# Mutating a nanobody against a Treponema bL12 family ribosomal protein

Target, a bL12 family ribosomal protein from Treponema: MKKIIHIIITITFLALLNSCTHNSNDDIKKDSPSTNITQNQFSQNSTDNEEEQAEFTVILESFDPAKKMDVIKAVKAATGLGLKEAMAIVTGAPQVVKEGVSKADADKLIADITAAGGKVSKK

Starting nanobody, numbered sequentially along its chain, as is the target: QVQLQESGGGLVEAGGSLRLSCLGSGLFSSIAIIGWFRQAPGKEREFVASIDGYNGSTNYADSVKGRFTISRDNAKNTVYLQMSSLKPEDTAVYYCAGLLSSEDIVWGQGTQVTVSS

Co-folded model of the target and the binder:
């Protein structure tokens, strides 16, 4: 039923595990006996404001119908999906192309798909 | 080696109808999307209509919406463009093109449509 969606969710959890090296806001302080400390933090930690600004979602908003074939090829290259799945993304626009990408990767995806005839945003 | 061949062009009076055919040879099932394009003398080629091979989804240029219909007959390896209410502005060479699963785009040689006023 939602097997493809389940796979995508699993991949995104990997990034959260890498933030565990922050030690300022966890329950554990560097040298203190552990107590019930609310460490959200870290912050200040870790993935606060900066993570939200550092990761983007690229959305195909629309496409030039005259260039639909080229937009499909660009979306396939951007996602690594098969051609059928890339066609589904283009035909179903507005549609997410890719989530959780850096600003640089998002800007490149936007440039590539825009050059092919798509209208693309990042959020 | 997929090839596309258009047919059905000709001379027709304004207000008339014509049906173009795009016959695919070779591995027709490998064509992911087929489109019709047209080029009038002195103008750039412009999009007319397309149909996806997977789900049958269609797109039309605004200038032909409501007058032209694209359809696909997989048993005959053919895509049709039914053109109705033709205008002199529809005069052009009409091409079909297909996106293959290999990501190559193949083009037919074109068929002339002339709409007299």
């Amino acid at each position: 039923m939602k097997k493809i969606i389940h796979i995508i969710i699993t991949i995104t959890f990997l990034a959260l595990l890498n933030s565990c090296t922050h030690n300022s806001n966890d329950d554990i302080k560097k040298d203190s006996p552990s107590t019930n400390i609310t460490q959200n933090q870290f912050s200040q930690n870790s993935t606060d404001n900066e993570e939200e600004q550092a990761e983007f979602t690229v959305i195909l908003e629309s496409f030039d119908p005259a260039k639909k074939m080229d937009v499909i090829k660009a979306v396939k290259a951007a996602t690594g999906l098969g051609l059928k799945e890339a066609m589904a993304i283009v035909t179903g626009a507005p549609q997410v192309v890719k989530e959780g990408v850096s600003k640089a990767d998002a800007d490149k995806l936007i440039a590539d798909i825009t050059a092919a005839g798509g209208k693309v945003s990042k959020k | 080696q997929v090839q596309l061949q258009e047919s059905g062009g000709g001379l027709v009076e304004a207000g008339g109808s014509l049906r173009l055919s795009c016959l695919g040879s070779g591995l027709f099932s490998s064509i992911a999307i087929i489109g019709w394009f047209r080029q009038a003398p002195g103008k750039e080629r412009e999009f007319v209509a397309s149909i996806d091979g997977y789900n049958g989804s269609t797109n039309y240029a605004d200038s032909v919406k409501g007058r032209f219909t694209i359809s696909r007959d997989n048993a005959k390896n053919t895509v049709y463009l039914q053109m109705s209410s033709l205008k002199p502005e529809d005069t052009a060479v009409y091409y079909c093109a297909g996106l293959l699963s290999s990501e190559d785009i193949v083009w037919g040689q074109g068929t002339q449509v002339t709409v007299s006023s």

Every structure and binding outcome here is computed rather than measured.

1. Before A97W in the nanobody's CDR3 goes on the order sheet, does it hurt binding? Prediction: yes, binding suffers. A97 only grazes target M69, whereas tryptophan packs against it. However, binder I33 trades target M69 for M87, and binder L99 loses target I72 and K73. The large ring probably makes its contact at its neighbours' expense. The starting design remains the current lead.

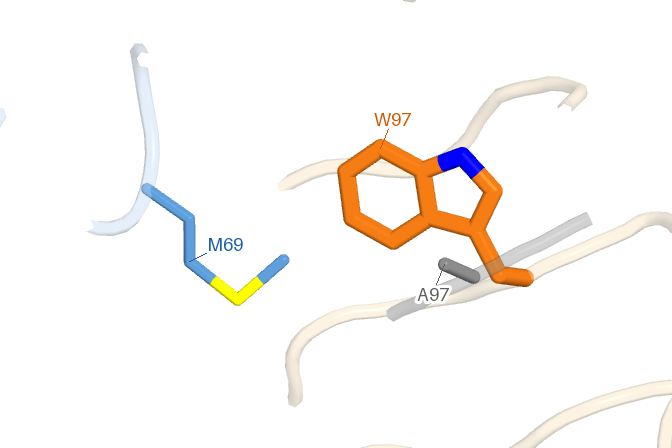
A97W beside target M69, with the old side chain gray, the new one orange and target residues blue. Only one of the repeated predictions is pictured each time, with dashes for its possible hydrogen bonds; the text goes by what most predictions agree on, which may be fewer bonds.

2. Does D52W in CDR2 push affinity up or down? Prediction: sharply down. D52 forms a salt bridge with target K68, hydrogen-bonds to T91 and rests on M87. The variant has no reliable docked structure. Tryptophan removes the charge and adds considerable bulk, and either could be responsible.

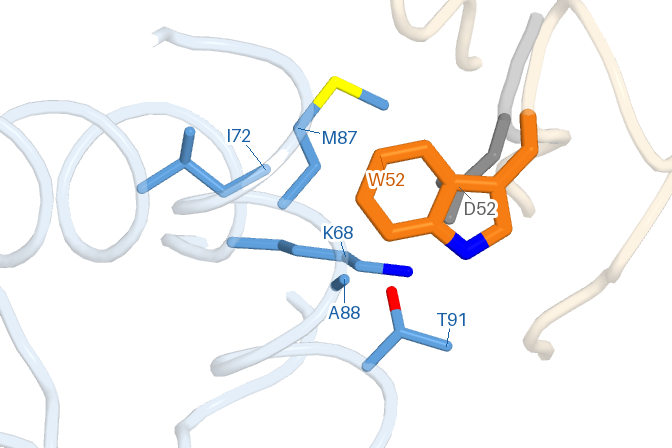
D52W overlaid on the earlier pose, with target K68, I72, M87, A88 and T91.

3. What happens to binding if L100Q is introduced in CDR3? Prediction: it stays about the same. Leucine and glutamine both only brush target L83, so this position seems not to need a hydrophobic side chain. The mutation is not kept.

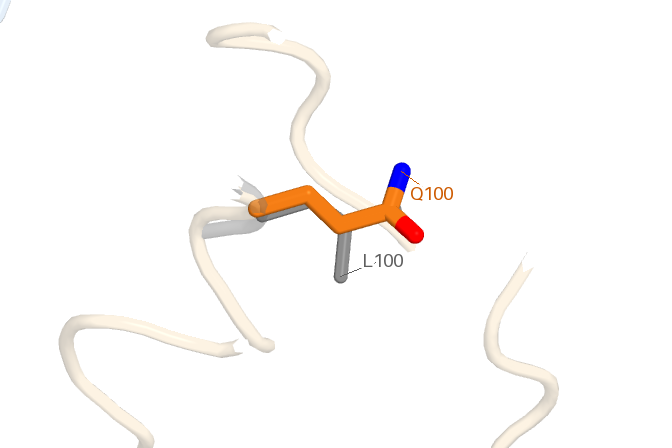
L100Q, with no target residue close enough to draw.

4. Does E103Y in CDR3 harm binding? Prediction: yes, severely. E103 lies against target K73 and K76, making a backbone hydrogen bond with the first and a salt bridge with the second. With tyrosine, no convincing complex emerges. A neutral ring is presumably a poor substitute for an acid between two lysines.

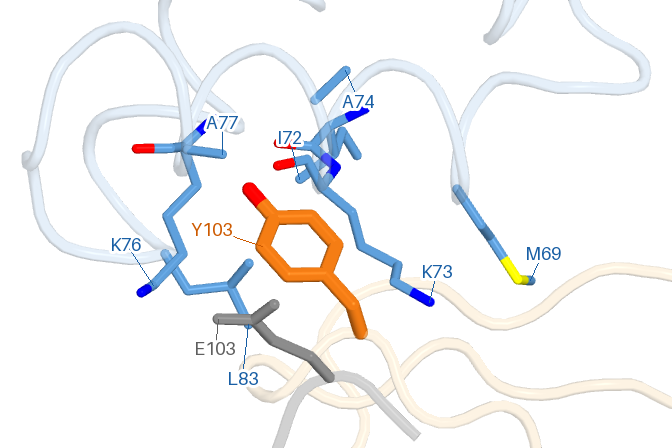
E103Y overlaid on the earlier pose, with target M69, I72, K73, A74, K76, A77 and L83.

5. Which way does I33L in CDR1 move affinity? Prediction: up. Leucine keeps isoleucine's packing on target K68 and M69 and also reaches M87. Binder F37 and A97 now pack on target M69, and binder I105 on target K73. In exchange, binder F47 leaves target A66, and binder D52 loses its K68 salt bridge and its packing on M87. Moving the side chain's branch point seems to seat the hydrophobic surfaces well enough to outweigh those losses. This variant becomes the current lead.

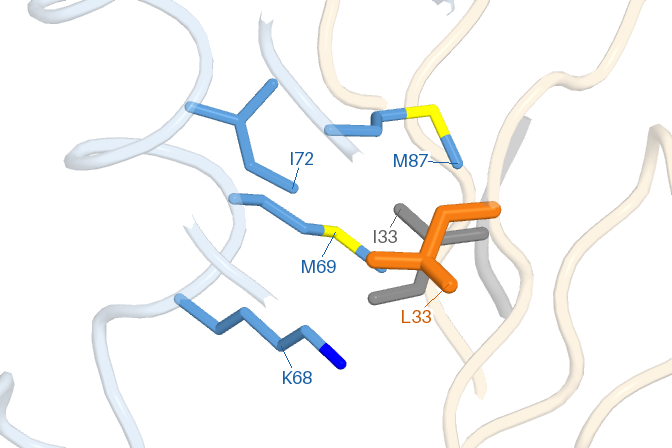
I33L among target K68, M69, I72 and M87.

6. With L100D added in CDR3, what becomes of binding? Prediction: it drops steeply. Aspartate, like leucine, hardly meets target L83, and the only contact lost is between binder F37 and target M69. That explains little. Since glutamine was tolerated in the starting design, aspartate's charge or its effect on loop shape may be the problem.

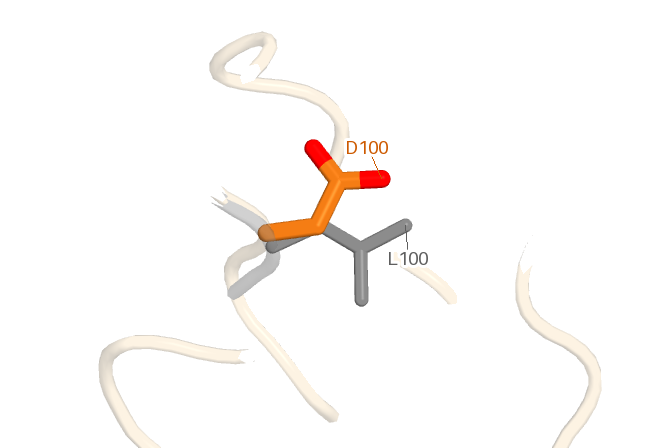
L100D, with no target residue within drawing range.

7. Is G98N in CDR3 bad for binding? Prediction: yes, very. G98 makes only glancing contact with target M69, yet the asparagine variant cannot be placed on the target with confidence. The loop may need a backbone conformation that favors glycine, or may have no room for a side chain.

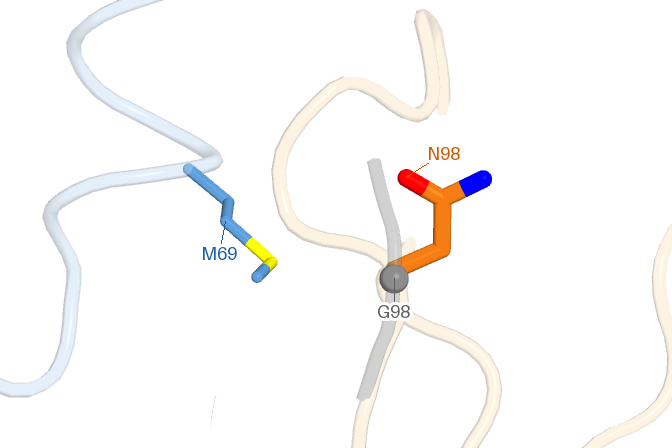
G98N overlaid on the earlier pose, near target M69.

8. Does L99F in CDR3 raise or lower affinity? Prediction: it lowers it greatly. L99 nestles against M69, I72 and K73 on a target helix. Phenylalanine is also hydrophobic but gives no dependable pose, suggesting that its larger, flat ring does not fit there.

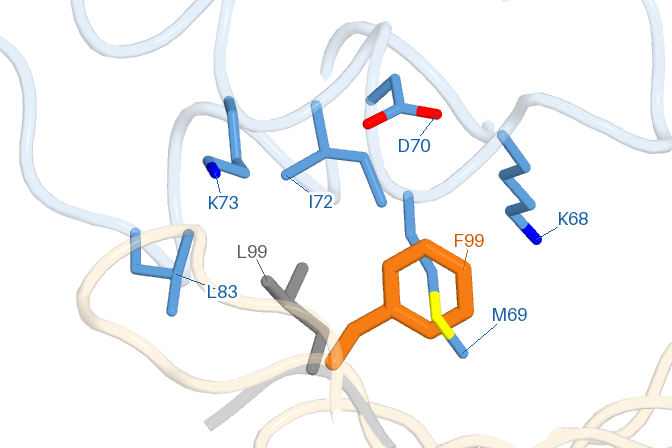
L99F overlaid on the earlier pose, with target K68, M69, D70, I72, K73 and L83.

9. Suppose Y54H is made in CDR2: how does binding respond? Prediction: it decreases markedly. Y54 lies on target K84 and M87, where a broad ring can cover the nonpolar parts of both side chains. The histidine variant finds no well-defined binding mode, perhaps because its ring is smaller and more polar.

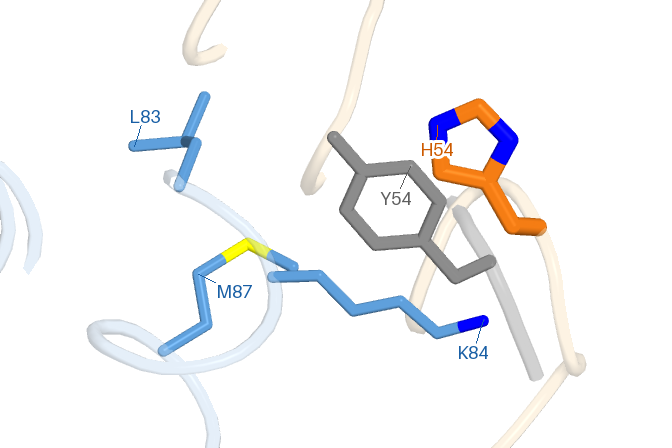
Y54H beside target L83, K84 and M87.

10. Before D52Y in CDR2 is ordered, does it weaken binding? Prediction: yes, drastically. In the current lead, D52 only skims target M87, but tyrosine still leaves the docking uncertain. With the salt bridge already gone, crowding is a likelier cause than a lost charge pair.

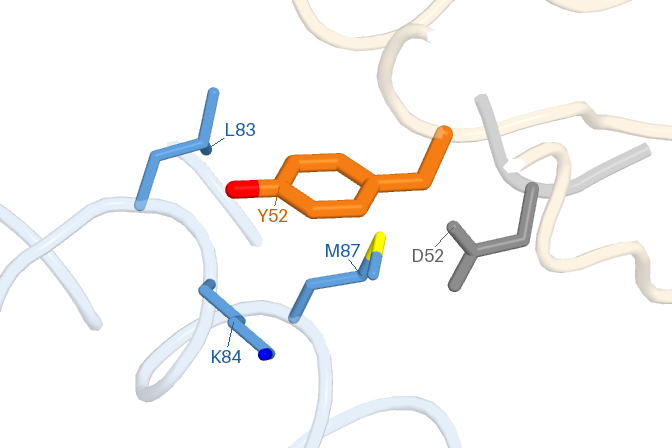
D52Y beside target L83, K84 and M87.

11. Does I105D in CDR3 send affinity up or down? Prediction: far down. I105 packs on target M69, D70 and K73. Aspartate gains a salt bridge with K73, but gives up that packing and sits near the like charge of D70. Binder A97 also loses target M69. The new ion pair apparently cannot repay these costs.

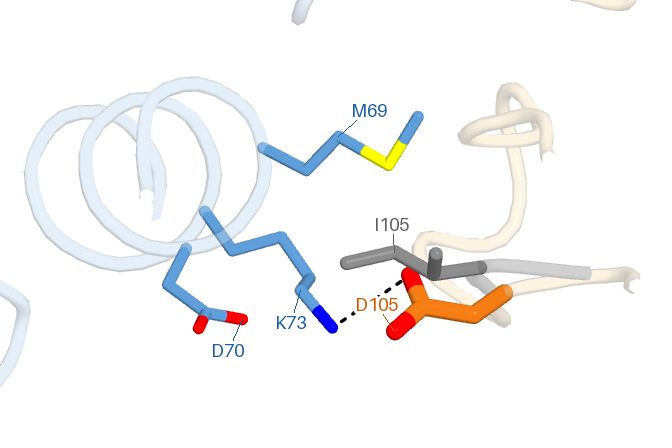
I105D beside target M69, D70 and K73.

12. What happens when E103Y in CDR3 is tried on the current lead, which carries I33L? Prediction: binding falls heavily. E103 still has its backbone hydrogen bond with target K73 and its salt bridge and packing with K76. Tyrosine again yields no trustworthy complex, supporting the idea that this site wants an acid.

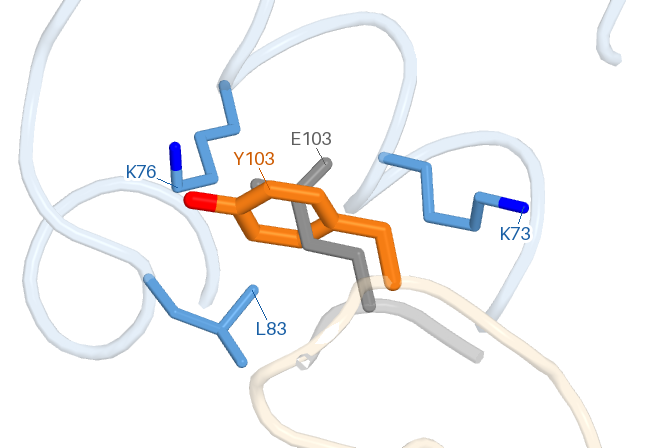
E103Y overlaid on the earlier pose, with target K73, K76 and L83.

13. Does Y54D in CDR2 cost any binding? Prediction: yes, a great deal. Aspartate could in principle pair with target K84, but no settled pose appears. Like histidine, it offers less nonpolar surface than tyrosine, so covering K84 and M87 seems to be what matters.

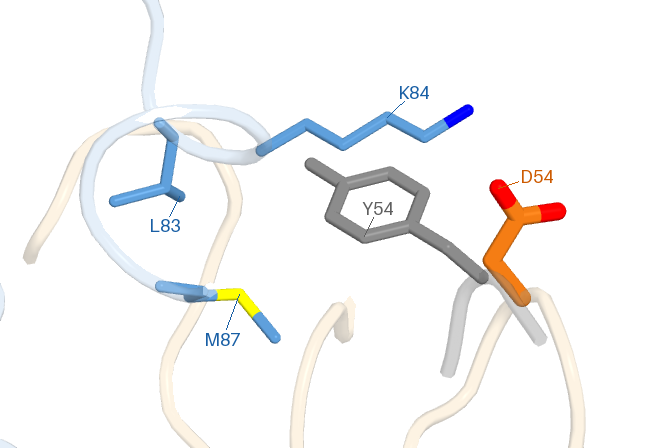
Y54D overlaid on the earlier pose, with target L83, K84 and M87.

14. In which direction does I105L in CDR3 shift affinity? Prediction: strongly down. Leucine holds on to target M69 but not D70 or K73. Binder F37 also loses target M69, and binder E103 its backbone hydrogen bond with target K73. Since both leucine and aspartate do poorly, isoleucine's particular shape probably counts, beyond its hydrophobicity.

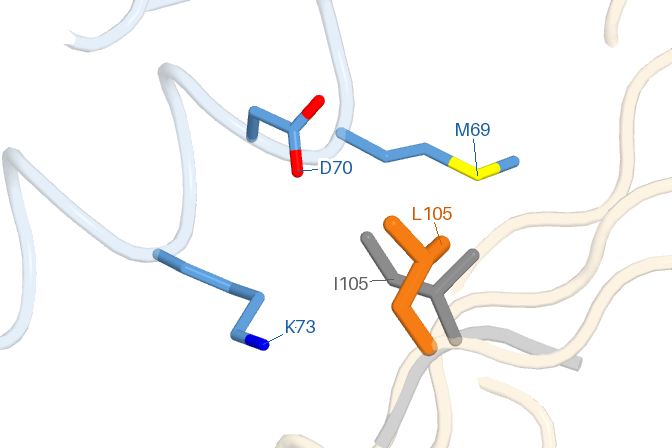
I105L beside target M69, D70 and K73.

15. If D52W in CDR2 is introduced into the current lead, what does binding do? Prediction: it declines sharply. Aspartate has just a marginal contact with target M87 to lose, yet the tryptophan variant again lacks a credible pose. All the aromatic replacements here are consistent with too little space.

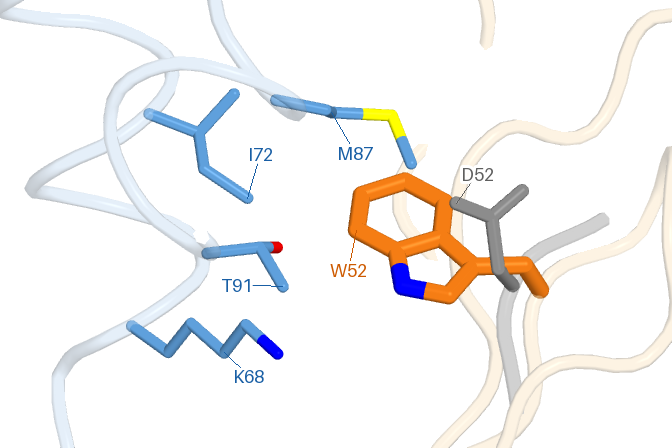
D52W overlaid on the earlier pose, with target K68, I72, M87 and T91.

16. Would L99V in CDR3 impair binding? Prediction: yes, badly. The variant has no confidently modelled complex, and valine may be too short to span target M69, I72 and K73 as leucine does. Together with the phenylalanine result, this suggests a close requirement for size and shape.

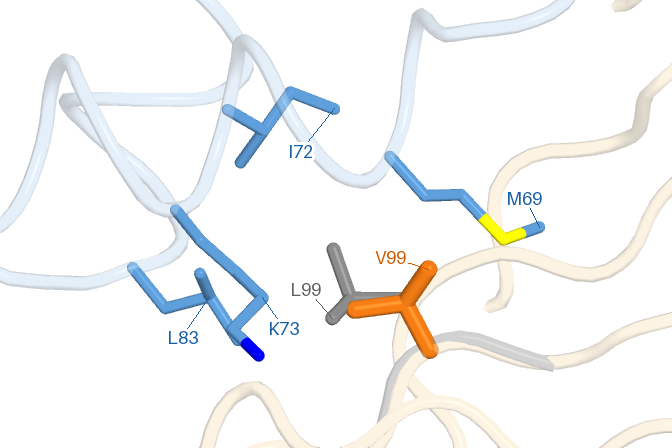
L99V overlaid on the earlier pose, with target M69, I72, K73 and L83.

17. Does S101E in CDR3 nudge affinity up or down? Prediction: up. Serine and glutamate both stay at the fringe of target L83, so the contacts do not explain the gain. Longer-range attraction to this lysine-rich face is possible, although L100D shows that an added acid does not help everywhere. S101E joins I33L in the current lead.

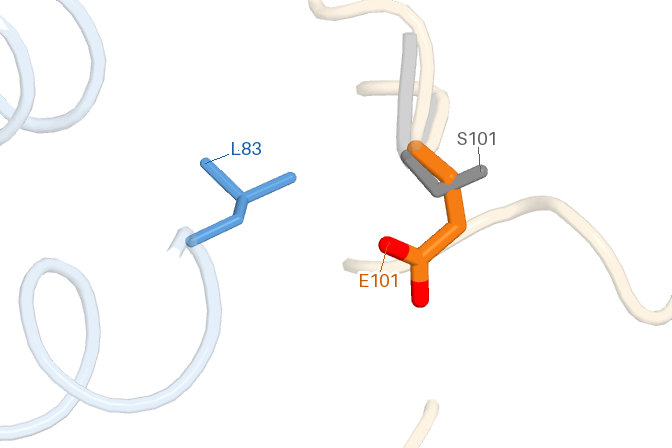
S101E near target L83.

18. What happens to binding once G53M is made in CDR2? Prediction: it increases. Neither glycine nor methionine contacts the target consistently, but the neighbouring binder D52 regains its packing on target M87. The effect is probably indirect, perhaps through a change in loop shape. G53M is kept.

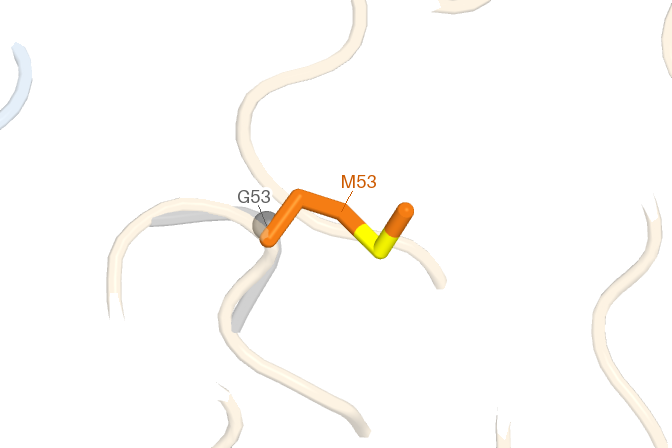
G53M, with no target residue near enough to show.

The best design overall carries I33L, G53M and S101E. It has a confidently modelled interface and is predicted to bind far better than the starting nanobody.

Final sequence: QVQLQESGGGLVEAGGSLRLSCLGSGLFSSIALIGWFRQAPGKEREFVASIDMYNGSTNYADSVKGRFTISRDNAKNTVYLQMSSLKPEDTAVYYCAGLLESEDIVWGQGTQVTVSS

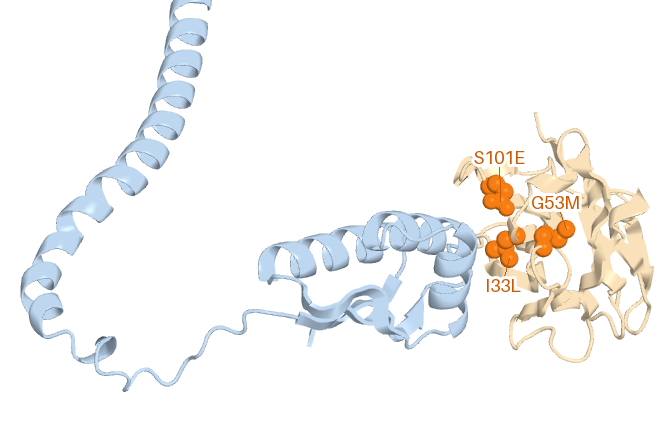
The whole final complex, with the target pale blue, the binder pale orange and the side chains that differ from the start as orange spheres.

The predictions favor a binder that covers the target's helical hydrophobic patch of M69, I72, L83 and M87 with closely fitting side chains. That means leucine at binder positions 33 and 99, isoleucine at 105, and tyrosine at 54 over target K84 and M87. Binder A32 and A97 add small contacts with target L83 and M69, respectively, while framework F37 and F47 rest on the target's loop residues A66 and P65.

The surrounding lysines call for polar partners. Binder E103 pairs with target K76 and makes a backbone hydrogen bond with K73, and binder S50 and N59 hydrogen-bond to target K68. Away from the main contacts, methionine at binder position 53 and glutamate at 101 are favored, for less certain reasons.

On the binder, the predictions argue against large aromatics at 52, 97, 99 and 103, smaller polar residues at 54, asparagine in place of G98, and aspartate at 100 or 105. Even the conservative L99V and I105L are disfavored, so this target appears to demand the right shape as well as the right chemistry.